# Mutations at the interface of a nanobody with MoaC

The starting design is a 118-residue nanobody modeled against the probable cyclic pyranopterin monophosphate synthase (MoaC) of Pyrobaculum aerophilum.

Target sequence: MIVDISKKPDVFRYARASANADVKKCNTAVAAKAATVASRYLPFLHPLPLSATAWCKDGKFYVEGIAHWQTGVEMDVLFGVLVGLLGSGAVKIENLRVEIKQKQTTPPIIENVNTSEAPITREGDLVASAYGRMKVVNLDIVKNPVEKGHPIYAAQTAAALNAKRLCELLGGPCPSVQHFKIEIITSDSVEVRTFIKARDITPAPEALFSAGVALLTIWDMIKKYEKDENGQYPYTYISELHLD

Starting sequence: EVQLVESGGGLVQPGGSLTLSCAASGFTFSEYDLAWYRQAPGKKRELVAAIYSGGSTLYMDSVKGRFTISRDNAKNSVYLQMNSLRAEDTAVYYCARDSGYEEYFDYWGQGTLVTVSS

Predicted complex (target, then binder):
């Protein structure tokens, strides 16, 4: 279920997300674009008119966004970081988190930074597997239906659909997916494994993307219970996301 | 002004029962989701149970089958019936209301202490 926001007022919504990754060149243009269309990929996000900026510094990749709208923008900027890092060639991502989210009556100023990207050449194995782990406060909620649906079943569906859609965001040649499998386990955290077979080009970015989308879908469905009294996420983040 | 006032805490023996109450004022009670949280000494605050404006309920596994959340919209009150109490249920229990628009709980009561001890 997409939550009914018909009575919510417009206010300026700001968020900044980050992750650690070792990449040679940051694809900030892909990250900013991805943030603006995140609601097309994360199934329970409301569409909104997002302005987004991305940059990297000291081994971290950042996306920040602003909208004058009815909903917060933290999930959109998290998605932007994920896609931006995949568009930068990352194979290991750590500590994907919301650094801050705010609402305010006056527009914040965000820096507009753009880069160009060369098409990605995909060489490698036609079978790929990825692992992701997300820290949450309320693990039991993940295992049970919430009013909006079941977080794990929704994540499995969102991941399967998105395994075929990363190249819409990155451009270049697209893998022809021949098989997709996902496992989600709740231990002391939420853990995901994805497995993809493709015909002609490596699906390694898609394995990472689908695992990340699964975790972000769960996060979005449980976020009401993960936020503290100030609306922040001090304990909720994707601690690791990497190829096997 | 939004207010949430908890009551009904106390000392109880293992296997005993208590009912917690939360009286609410300053908002249209029937339109909001309510929750009970608890915080044990040295631990972070954790969800116990929630009740949605539509009446659906959510329970953490540690309390499922033992605790019941309910609401009375006519009395602007939410309740937590706690049965088969255990030592690990000892905590300060907080009533919380969602923000309505922000999808988090931003209004909290002052809490009521529940001690389960021989």
């Amino acid at each position: 279920m997409i939550v009914d926001i018909s009575k919510k007022p417009d206010v300026f919504r700001y968020a900044r997300a980050s992750a650690n990754a070792d990449v040679k060149k940051c694809n900030t243009a892909v990250a900013a674009k991805a943030a603006t269309v995140a609601s097309r990929y994360l199934p329970f996000l409301h569409p909104l008119p997002l302005s987004a900026t991305a940059w990297c510094k000291d081994g971290k990749f950042y996306v920040e966004g602003i909208a004058h709208w009815q909903t917060g923008v933290e999930m959109d900027v998290l998605f932007g970081v994920l896609v931006g890092l995949l568009g930068s060639g990352a194979v290991k991502i750590e500590n994907l988190r919301v650094e801050i989210k705010q609402k305010q009556t006056t527009p914040p100023i965000i820096e507009n930074v753009n880069t160009s990207e060369a098409p990605i050449t995909r060489e490698g194995d036609l079978v790929a597997s990825a692992y992701g782990r997300m820290k949450v406060v309320n693990l039991d909620i993940v295992k049970n239906p919430v009013e909006k649906g079941h977080p794990i079943y929704a994540a499995q569906t969102a991941a399967a659909l998105n395994a075929k859609r990363l190249c819409e965001l990155l451009g270049g040649p697209c893998p022809s997916v021949q098989h997709f499998k996902i496992e989600i386990i709740t231990s002391d955290s939420v853990e995901v494994r994805t497995f993809i077979k493709a015909r002609d080009i490596t699906p390694a970015p898609e394995a990472l993307f689908s695992a990340g989308v699964a975790l972000l879908t769960i996060w979005d469905m449980i976020k009401k219970y993960e936020k503290d009294e100030n609306g922040q996420y001090p304990y909720t983040y994707i601690s690791e996301l990497h190829l096997d | 002004e939004v207010q949430l006032v908890e009551s009904g805490g106390g000392l109880v023996q293992p296997g005993g029962s208590l009912t917690l109450s939360c009286a609410a004022s300053g908002f249209t009670f029937s339109e909001y989701d309510l929750a009970w949280y608890r915080q044990a000494p040295g631990k972070k605050r954790e969800l116990v149970a929630a009740i949605y404006s539509g009446g659906s309920t959510l329970y953490m596994d540690s309390v499922k089958g033992r605790f019941t959340i309910s609401r009375d919209n006519a009395k602007n009150s939410v309740y937590l019936q706690m049965n088969s109490l255990r030592a690990e249920d000892t905590a300060v229990y907080y009533c919380a209301r969602d923000s309505g628009y922000e999808e988090y709980f931003d209004y909290w009561g002052q809490g009521t202490l529940v001690t389960v001890s021989s």

Numbering is sequential along each chain and follows no antibody scheme. Binder residues L47, Y52, L58 and F105 gather around target Y225, while binder D33 and D98 form salt bridges with target K224. Framework residues M60 and D61 lie against target D140, and CDR3 reaches several target lysines and the loop from K227 to G231.

All structures here are computed, and every effect on binding is a prediction rather than a measurement. Each trial mutates the best design so far, called the parent sequence.

## Trial 1: G100Y/E102D

G100Y/E102D yields a binder predicted to grip the target slightly more firmly than the starting design. In CDR3, the shorter D102 keeps the salt bridges to target R13 and K103 but loses packing on K103 and a backbone hydrogen bond to K227. Binder Y100 only grazes target K7, and E103 gains packing on target K224. Neither mutation can be credited alone, and both carry forward.

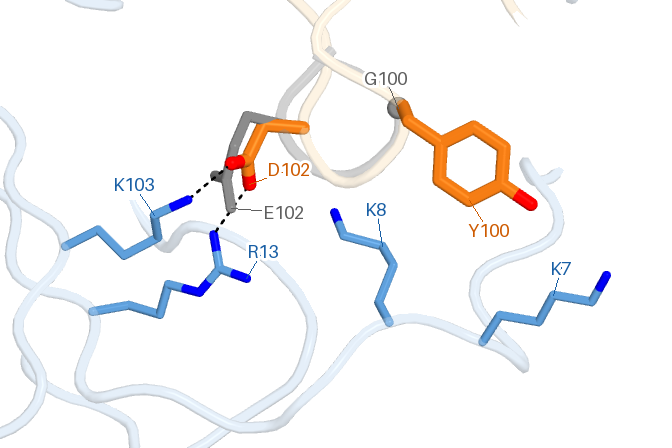
G100Y/E102D near target K7, K8, R13 and K103, with old side chains gray, new ones orange and target residues blue. Only one of the repeated predictions is pictured each time, with dashes for its possible hydrogen bonds; the description keeps to bonds found in a majority of the models.

## Trial 2: D33Y/D98Q

In the D33Y/D98Q variant, predicted binding is far weaker than in the parent sequence. Both acids that paired with target K224, one in CDR1 and one in CDR3, become neutral, and no reliable pose emerges. The lysine probably needs a countercharge. The mutations are dropped.

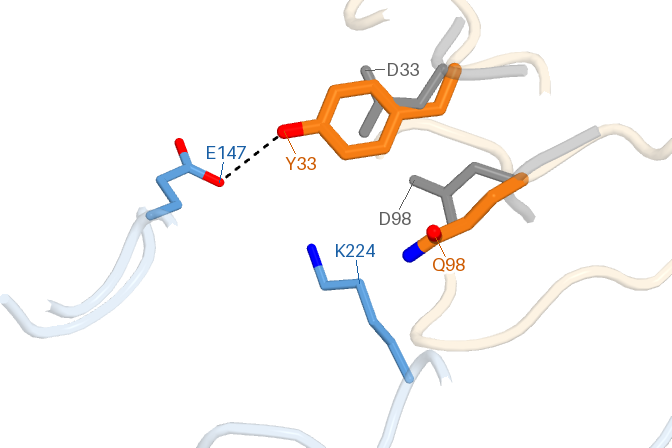
D33Y/D98Q with target E147 and K224.

## Trial 3: D33F/D106H

Checked in silico, D33F/D106H looks like a large downgrade. Phenylalanine cannot replace the salt bridge to target K224, and the binder's placement becomes uncertain. Because binder D106 only brushed target E229, losing D33 is the likelier cause. The parent sequence stands.

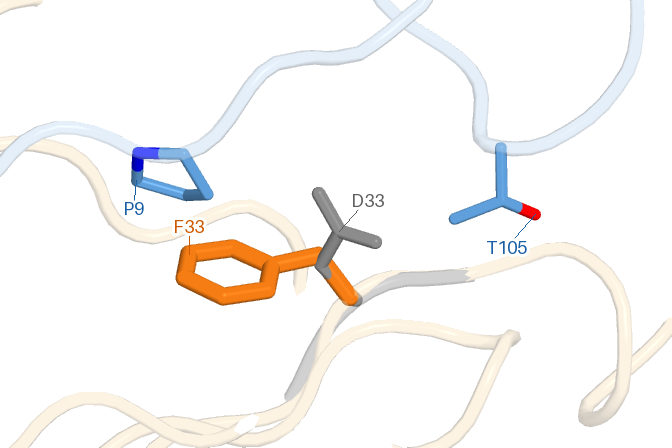
D33F with target P9 and T105, the old binder superimposed on the new pose.

## Trial 4: A50G/Y100G

Computed against the parent sequence, A50G/Y100G is about neutral for binding. The glycines give up marginal contacts with target Y225 and K7, respectively, and binder L47 loses a backbone hydrogen bond to target N138. Neither side chain appears essential, but the mutations are not kept.

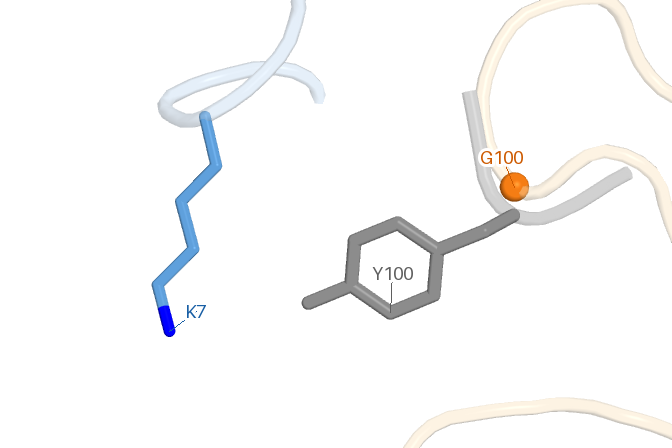
Y100G beside target K7.

## Trial 5: S53H/Y100P

S53H/Y100P gives a binder expected to hold the target more firmly than the parent sequence. H53 in CDR2 lightly touches target E147, as P100 does target K8 and P9. Binder E31 gains a salt bridge to target K7, and Y101 moves its backbone hydrogen bond from target K8 to R13, which loses its bridge to binder D102. Proline restricts the backbone and may reshape CDR3 favorably, though its effect is not isolated. Both mutations carry forward.

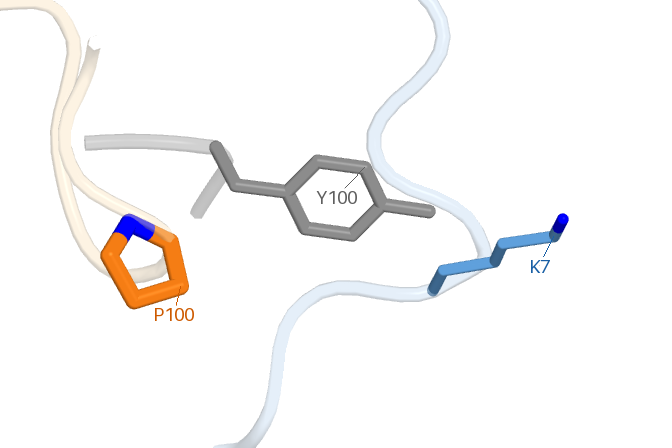
Y100P beside target K7.

## Trial 6: A50Y/P100V/Y104S

In the A50Y/P100V/Y104S variant, modeled binding is far weaker than in the parent sequence. No dependable pose is found. Serine removes the ring that lay on target K227, E229, N230 and G231, tyrosine at binder position 50 may crowd target Y225, and valine may loosen CDR3. Any of these could contribute, and all are discarded.

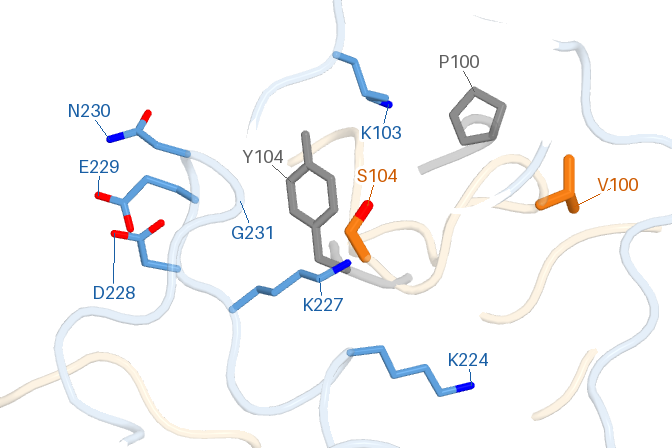
Y104S and P100V with target K103, K224 and the K227 to G231 loop.

## Trial 7: A50G/H53S/M60A

In silico, A50G/H53S/M60A looks like an upgrade. The CDR2 mutations remove faint contacts with target Y225 and E147, while framework position 60 shifts its packing from target I141 to D140. Binder Y37 and L47 gain hydrogen bonds to target Y225 and N138, and K44 meets target V137, although the E31 salt bridge and a D61 hydrogen bond disappear. Smaller side chains may let the framework settle differently. All three are retained.

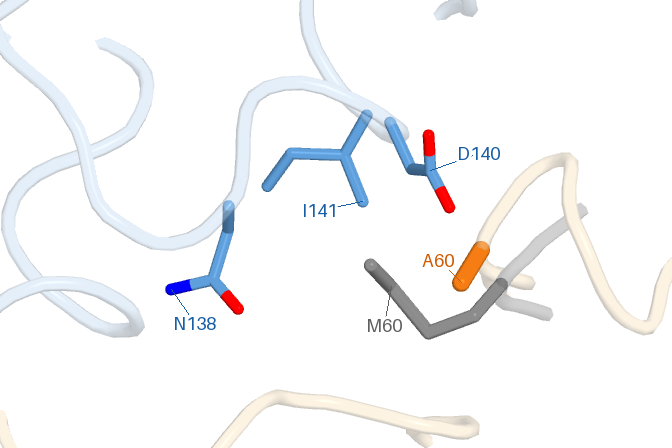
M60A with target N138, D140 and I141.

## Trial 8: S56W/A60M

Relative to the parent sequence, the computed effect of S56W/A60M on binding is negative. W56 in CDR2 gains contact with target E147, and M60 reaches target I141 again. However, binder Y37 loses its hydrogen bond to the target Y225 backbone, and K44 leaves target V137 and Y235. These losses may outweigh the added packing. The pair is dropped.

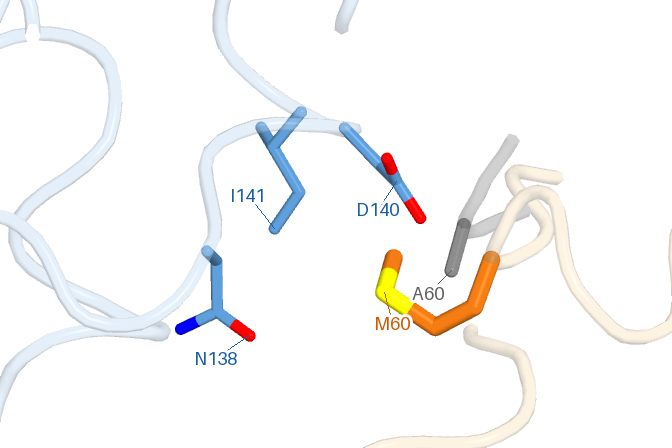
A60M with target N138, D140 and I141.

## Trial 9: Y32H/S56Y/A60M

Y32H/S56Y/A60M yields a binder with a firmer predicted grip than the parent sequence. Y56 lies along target P145, V146 and E147 and hydrogen-bonds to the P145 backbone. Binder M60 covers target N138, D140 and I141, while position 32 in CDR1 has no lasting contact before or after. Since A60M also appears in trial 8, tyrosine's combination of ring and hydroxyl is a plausible source of the gain. All three carry forward.

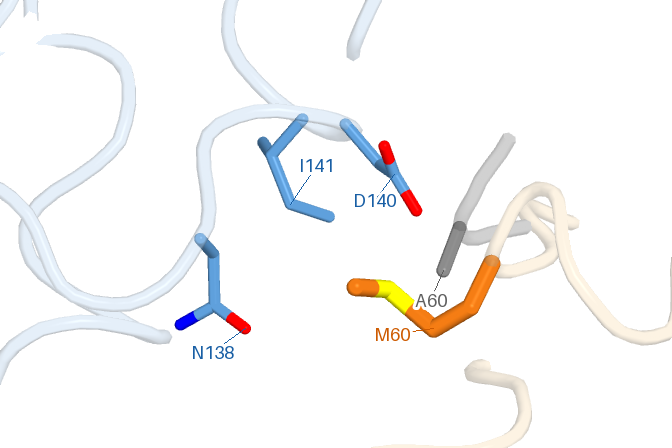
A60M beside target N138, D140 and I141.

## Trial 10: H32Y/G50A/Y56H

In the H32Y/G50A/Y56H variant, predicted binding is much weaker than in the parent sequence. H56 keeps none of the tyrosine's contacts with target P145 to E147. Binder A50 merely skims target Y225, and Y32 remains unengaged. Losing hold of the loop probably contributes, and the parent sequence stays.

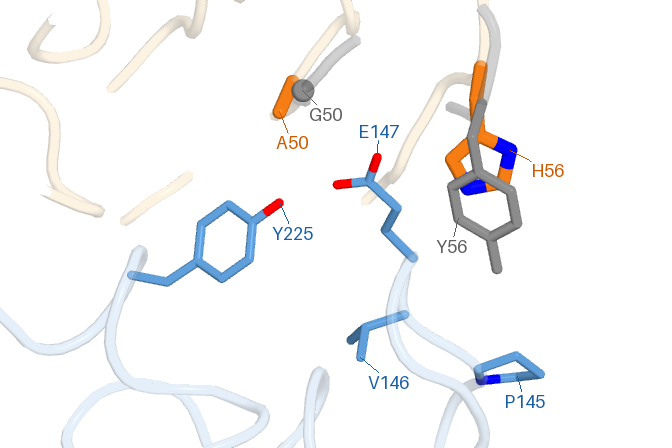
Y56H and G50A with target P145, V146, E147 and Y225.

## Trial 11: H32Y/G50A/Y56R

Checked computationally, H32Y/G50A/Y56R looks like a downgrade. R56 only brushes target V146 and E147, forming no salt bridge despite its charge. With the same accompanying mutations, arginine costs less than histidine, but neither reproduces the tyrosine's packing or hydrogen bond. The variant is set aside.

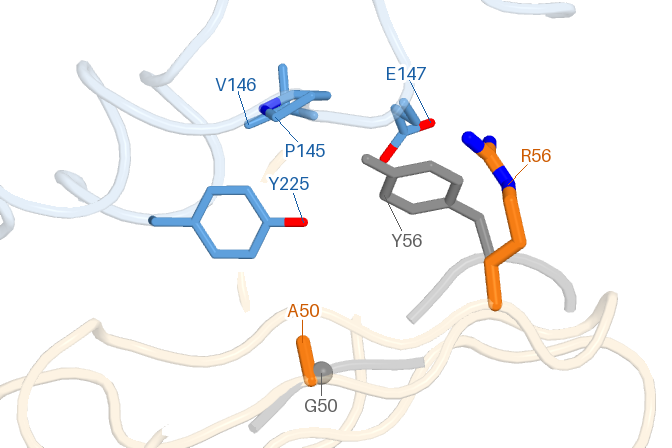
Y56R and G50A with target P145, V146, E147 and Y225.

## Trial 12: H32Y/G50S/Y107S

Computed against the parent sequence, H32Y/G50S/Y107S is slightly negative for binding. S50 adds packing and a hydrogen bond to target Y225, while binder positions 32 and 107 have no persistent contact in either form. The contacts do not explain the small decline, and nothing is kept.

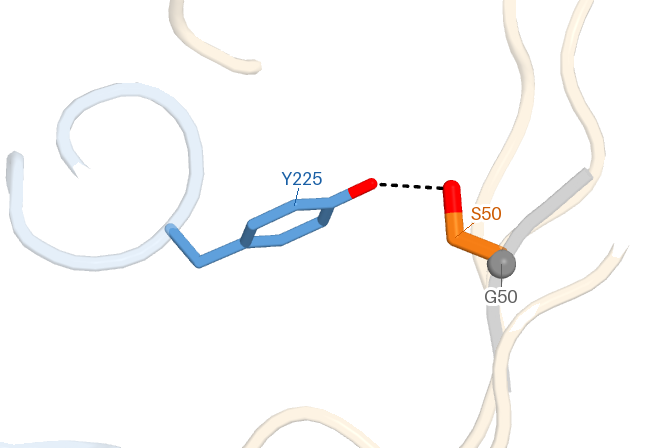
G50S beside target Y225.

## Trial 13: G54S

G54S produces a binder predicted to grip more firmly than the parent sequence. Where glycine in CDR2 scarcely reached target E147, serine forms a hydrogen bond. A small hydroxyl donor suits a carboxylate, and this bond probably explains the gain from the lone mutation. It carries forward.

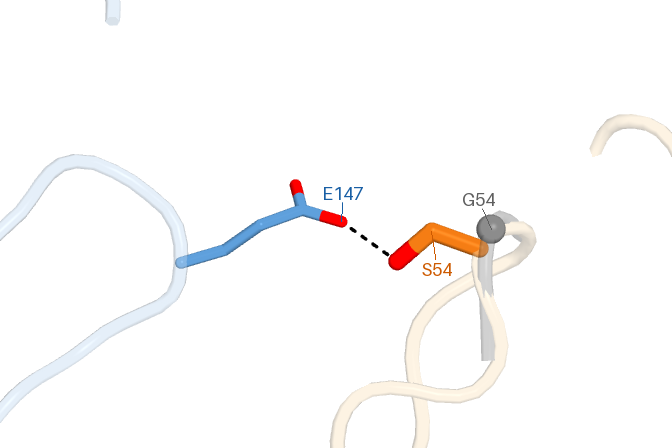
G54S beside target E147.

## Trial 14: H32Y/G50A/S54G

In the H32Y/G50A/S54G variant, computed binding is weaker than in the parent sequence. G54 forfeits the hydrogen bond to target E147, and the packing of A50 against target Y225 apparently does not compensate. Binder Y32 adds no stable contact. The parent sequence is unchanged.

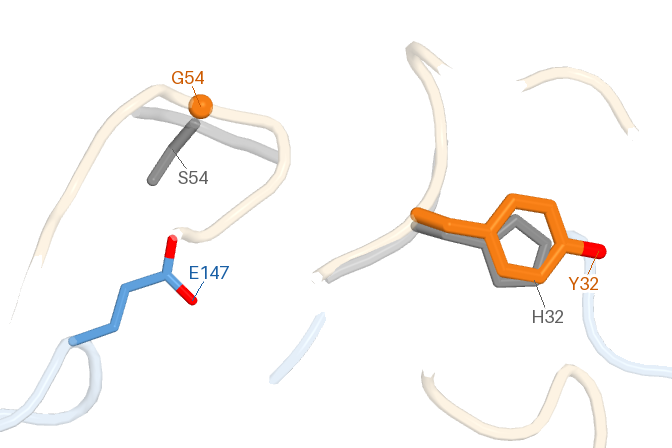
S54G and H32Y with target E147.

## Trial 15: Y104E

In silico, Y104E looks like a downgrade. The CDR3 glutamate forms salt bridges with target K103 and K227 but gives up packing on E229, N230 and G231. Binder D102 changes partners, and D61 loses its bridge to target K143. Broad aromatic coverage of this loop seems more valuable than added charge pairs, so Y104 stays.

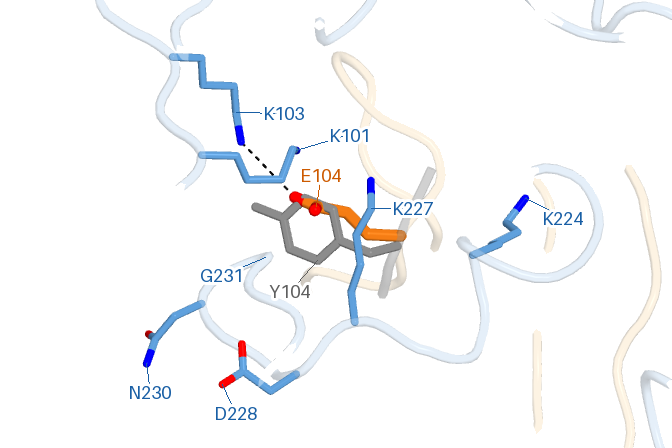
Y104E with target K103, K227, N230, G231 and nearby residues.

## Trial 16: G50A/S54G

Against the parent sequence, the computed outcome of G50A/S54G is negative for binding. A50 again rests on target Y225, and G54 loses the bond to target E147. The result resembles trial 14, suggesting that H32Y is not needed for that decline. Neither mutation is retained.

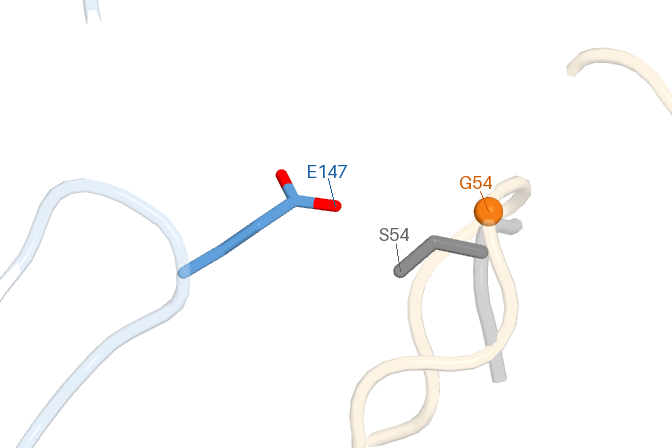
S54G beside target E147.

## Trial 17: Y52S

Y52S yields a binder expected to hold the target more firmly than the parent sequence. This CDR2 position gives up packing on target E147 and Y225 and trades its hydrogen bond with Y225 for one with E147. Binder Y56 also gains a hydrogen bond to the target V146 backbone. Removing the bulky ring may let CDR2 fit this loop more closely. The mutation is kept.

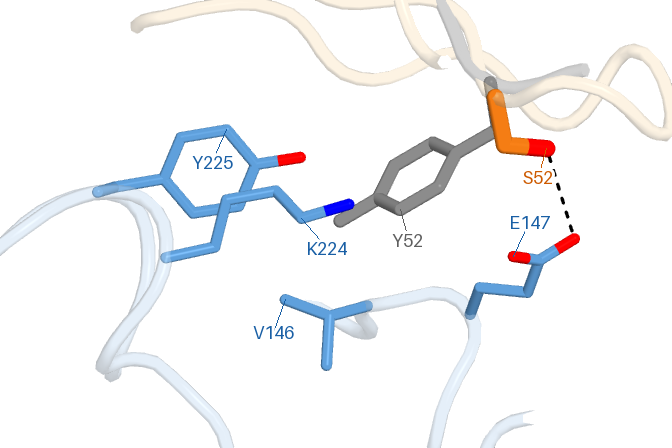
Y52S with target V146, E147, K224 and Y225.

## The resulting design

The best design carries Y32H/A50G/Y52S/G54S/S56Y/G100P/E102D. It is predicted to bind far better than the starting design, and its interface is modeled with confidence.

Final sequence: EVQLVESGGGLVQPGGSLTLSCAASGFTFSEHDLAWYRQAPGKKRELVAGISSSGYTLYMDSVKGRFTISRDNAKNSVYLQMNSLRAEDTAVYYCARDSPYDEYFDYWGQGTLVTVSS

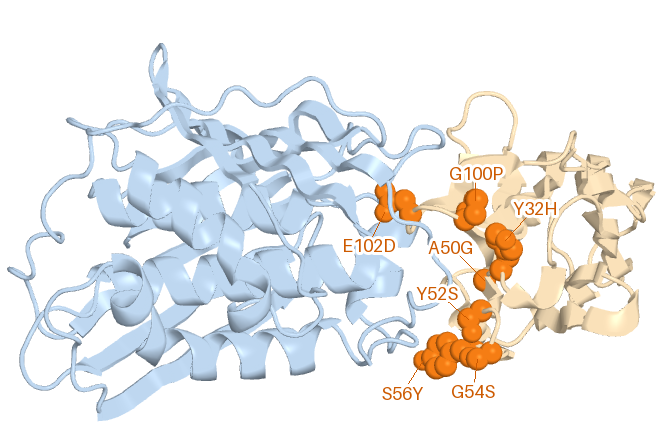
The final complex, with the target pale blue, the binder pale orange and side chains that differ from the start as orange spheres.

## What the predictions favor

At the target's P145 to E147 loop, the predictions favor small hydrogen-bond donors at binder positions 52 and 54, each supported by a single mutation, together with tyrosine at 56. Hydrophobic L47, L58 and F105 cover target Y225, and M60 covers target I141. Binder G50, P100 and H32 are compatible with this arrangement, but their individual contributions remain unresolved.

The target's lysines are matched by acids: binder D33 and D98 pair with K224, D102 with K101 and K227, and E103 with K148 and K223. Binder position 104, however, fares better with an aromatic ring across the target's K227 to G231 loop than with another acid. The predictions argue against neutralizing the partners of target K224, replacing binder Y56 with histidine or arginine, or removing the hydroxyl at position 54. Bulk at position 50 also warrants caution, although it is tested only alongside other mutations.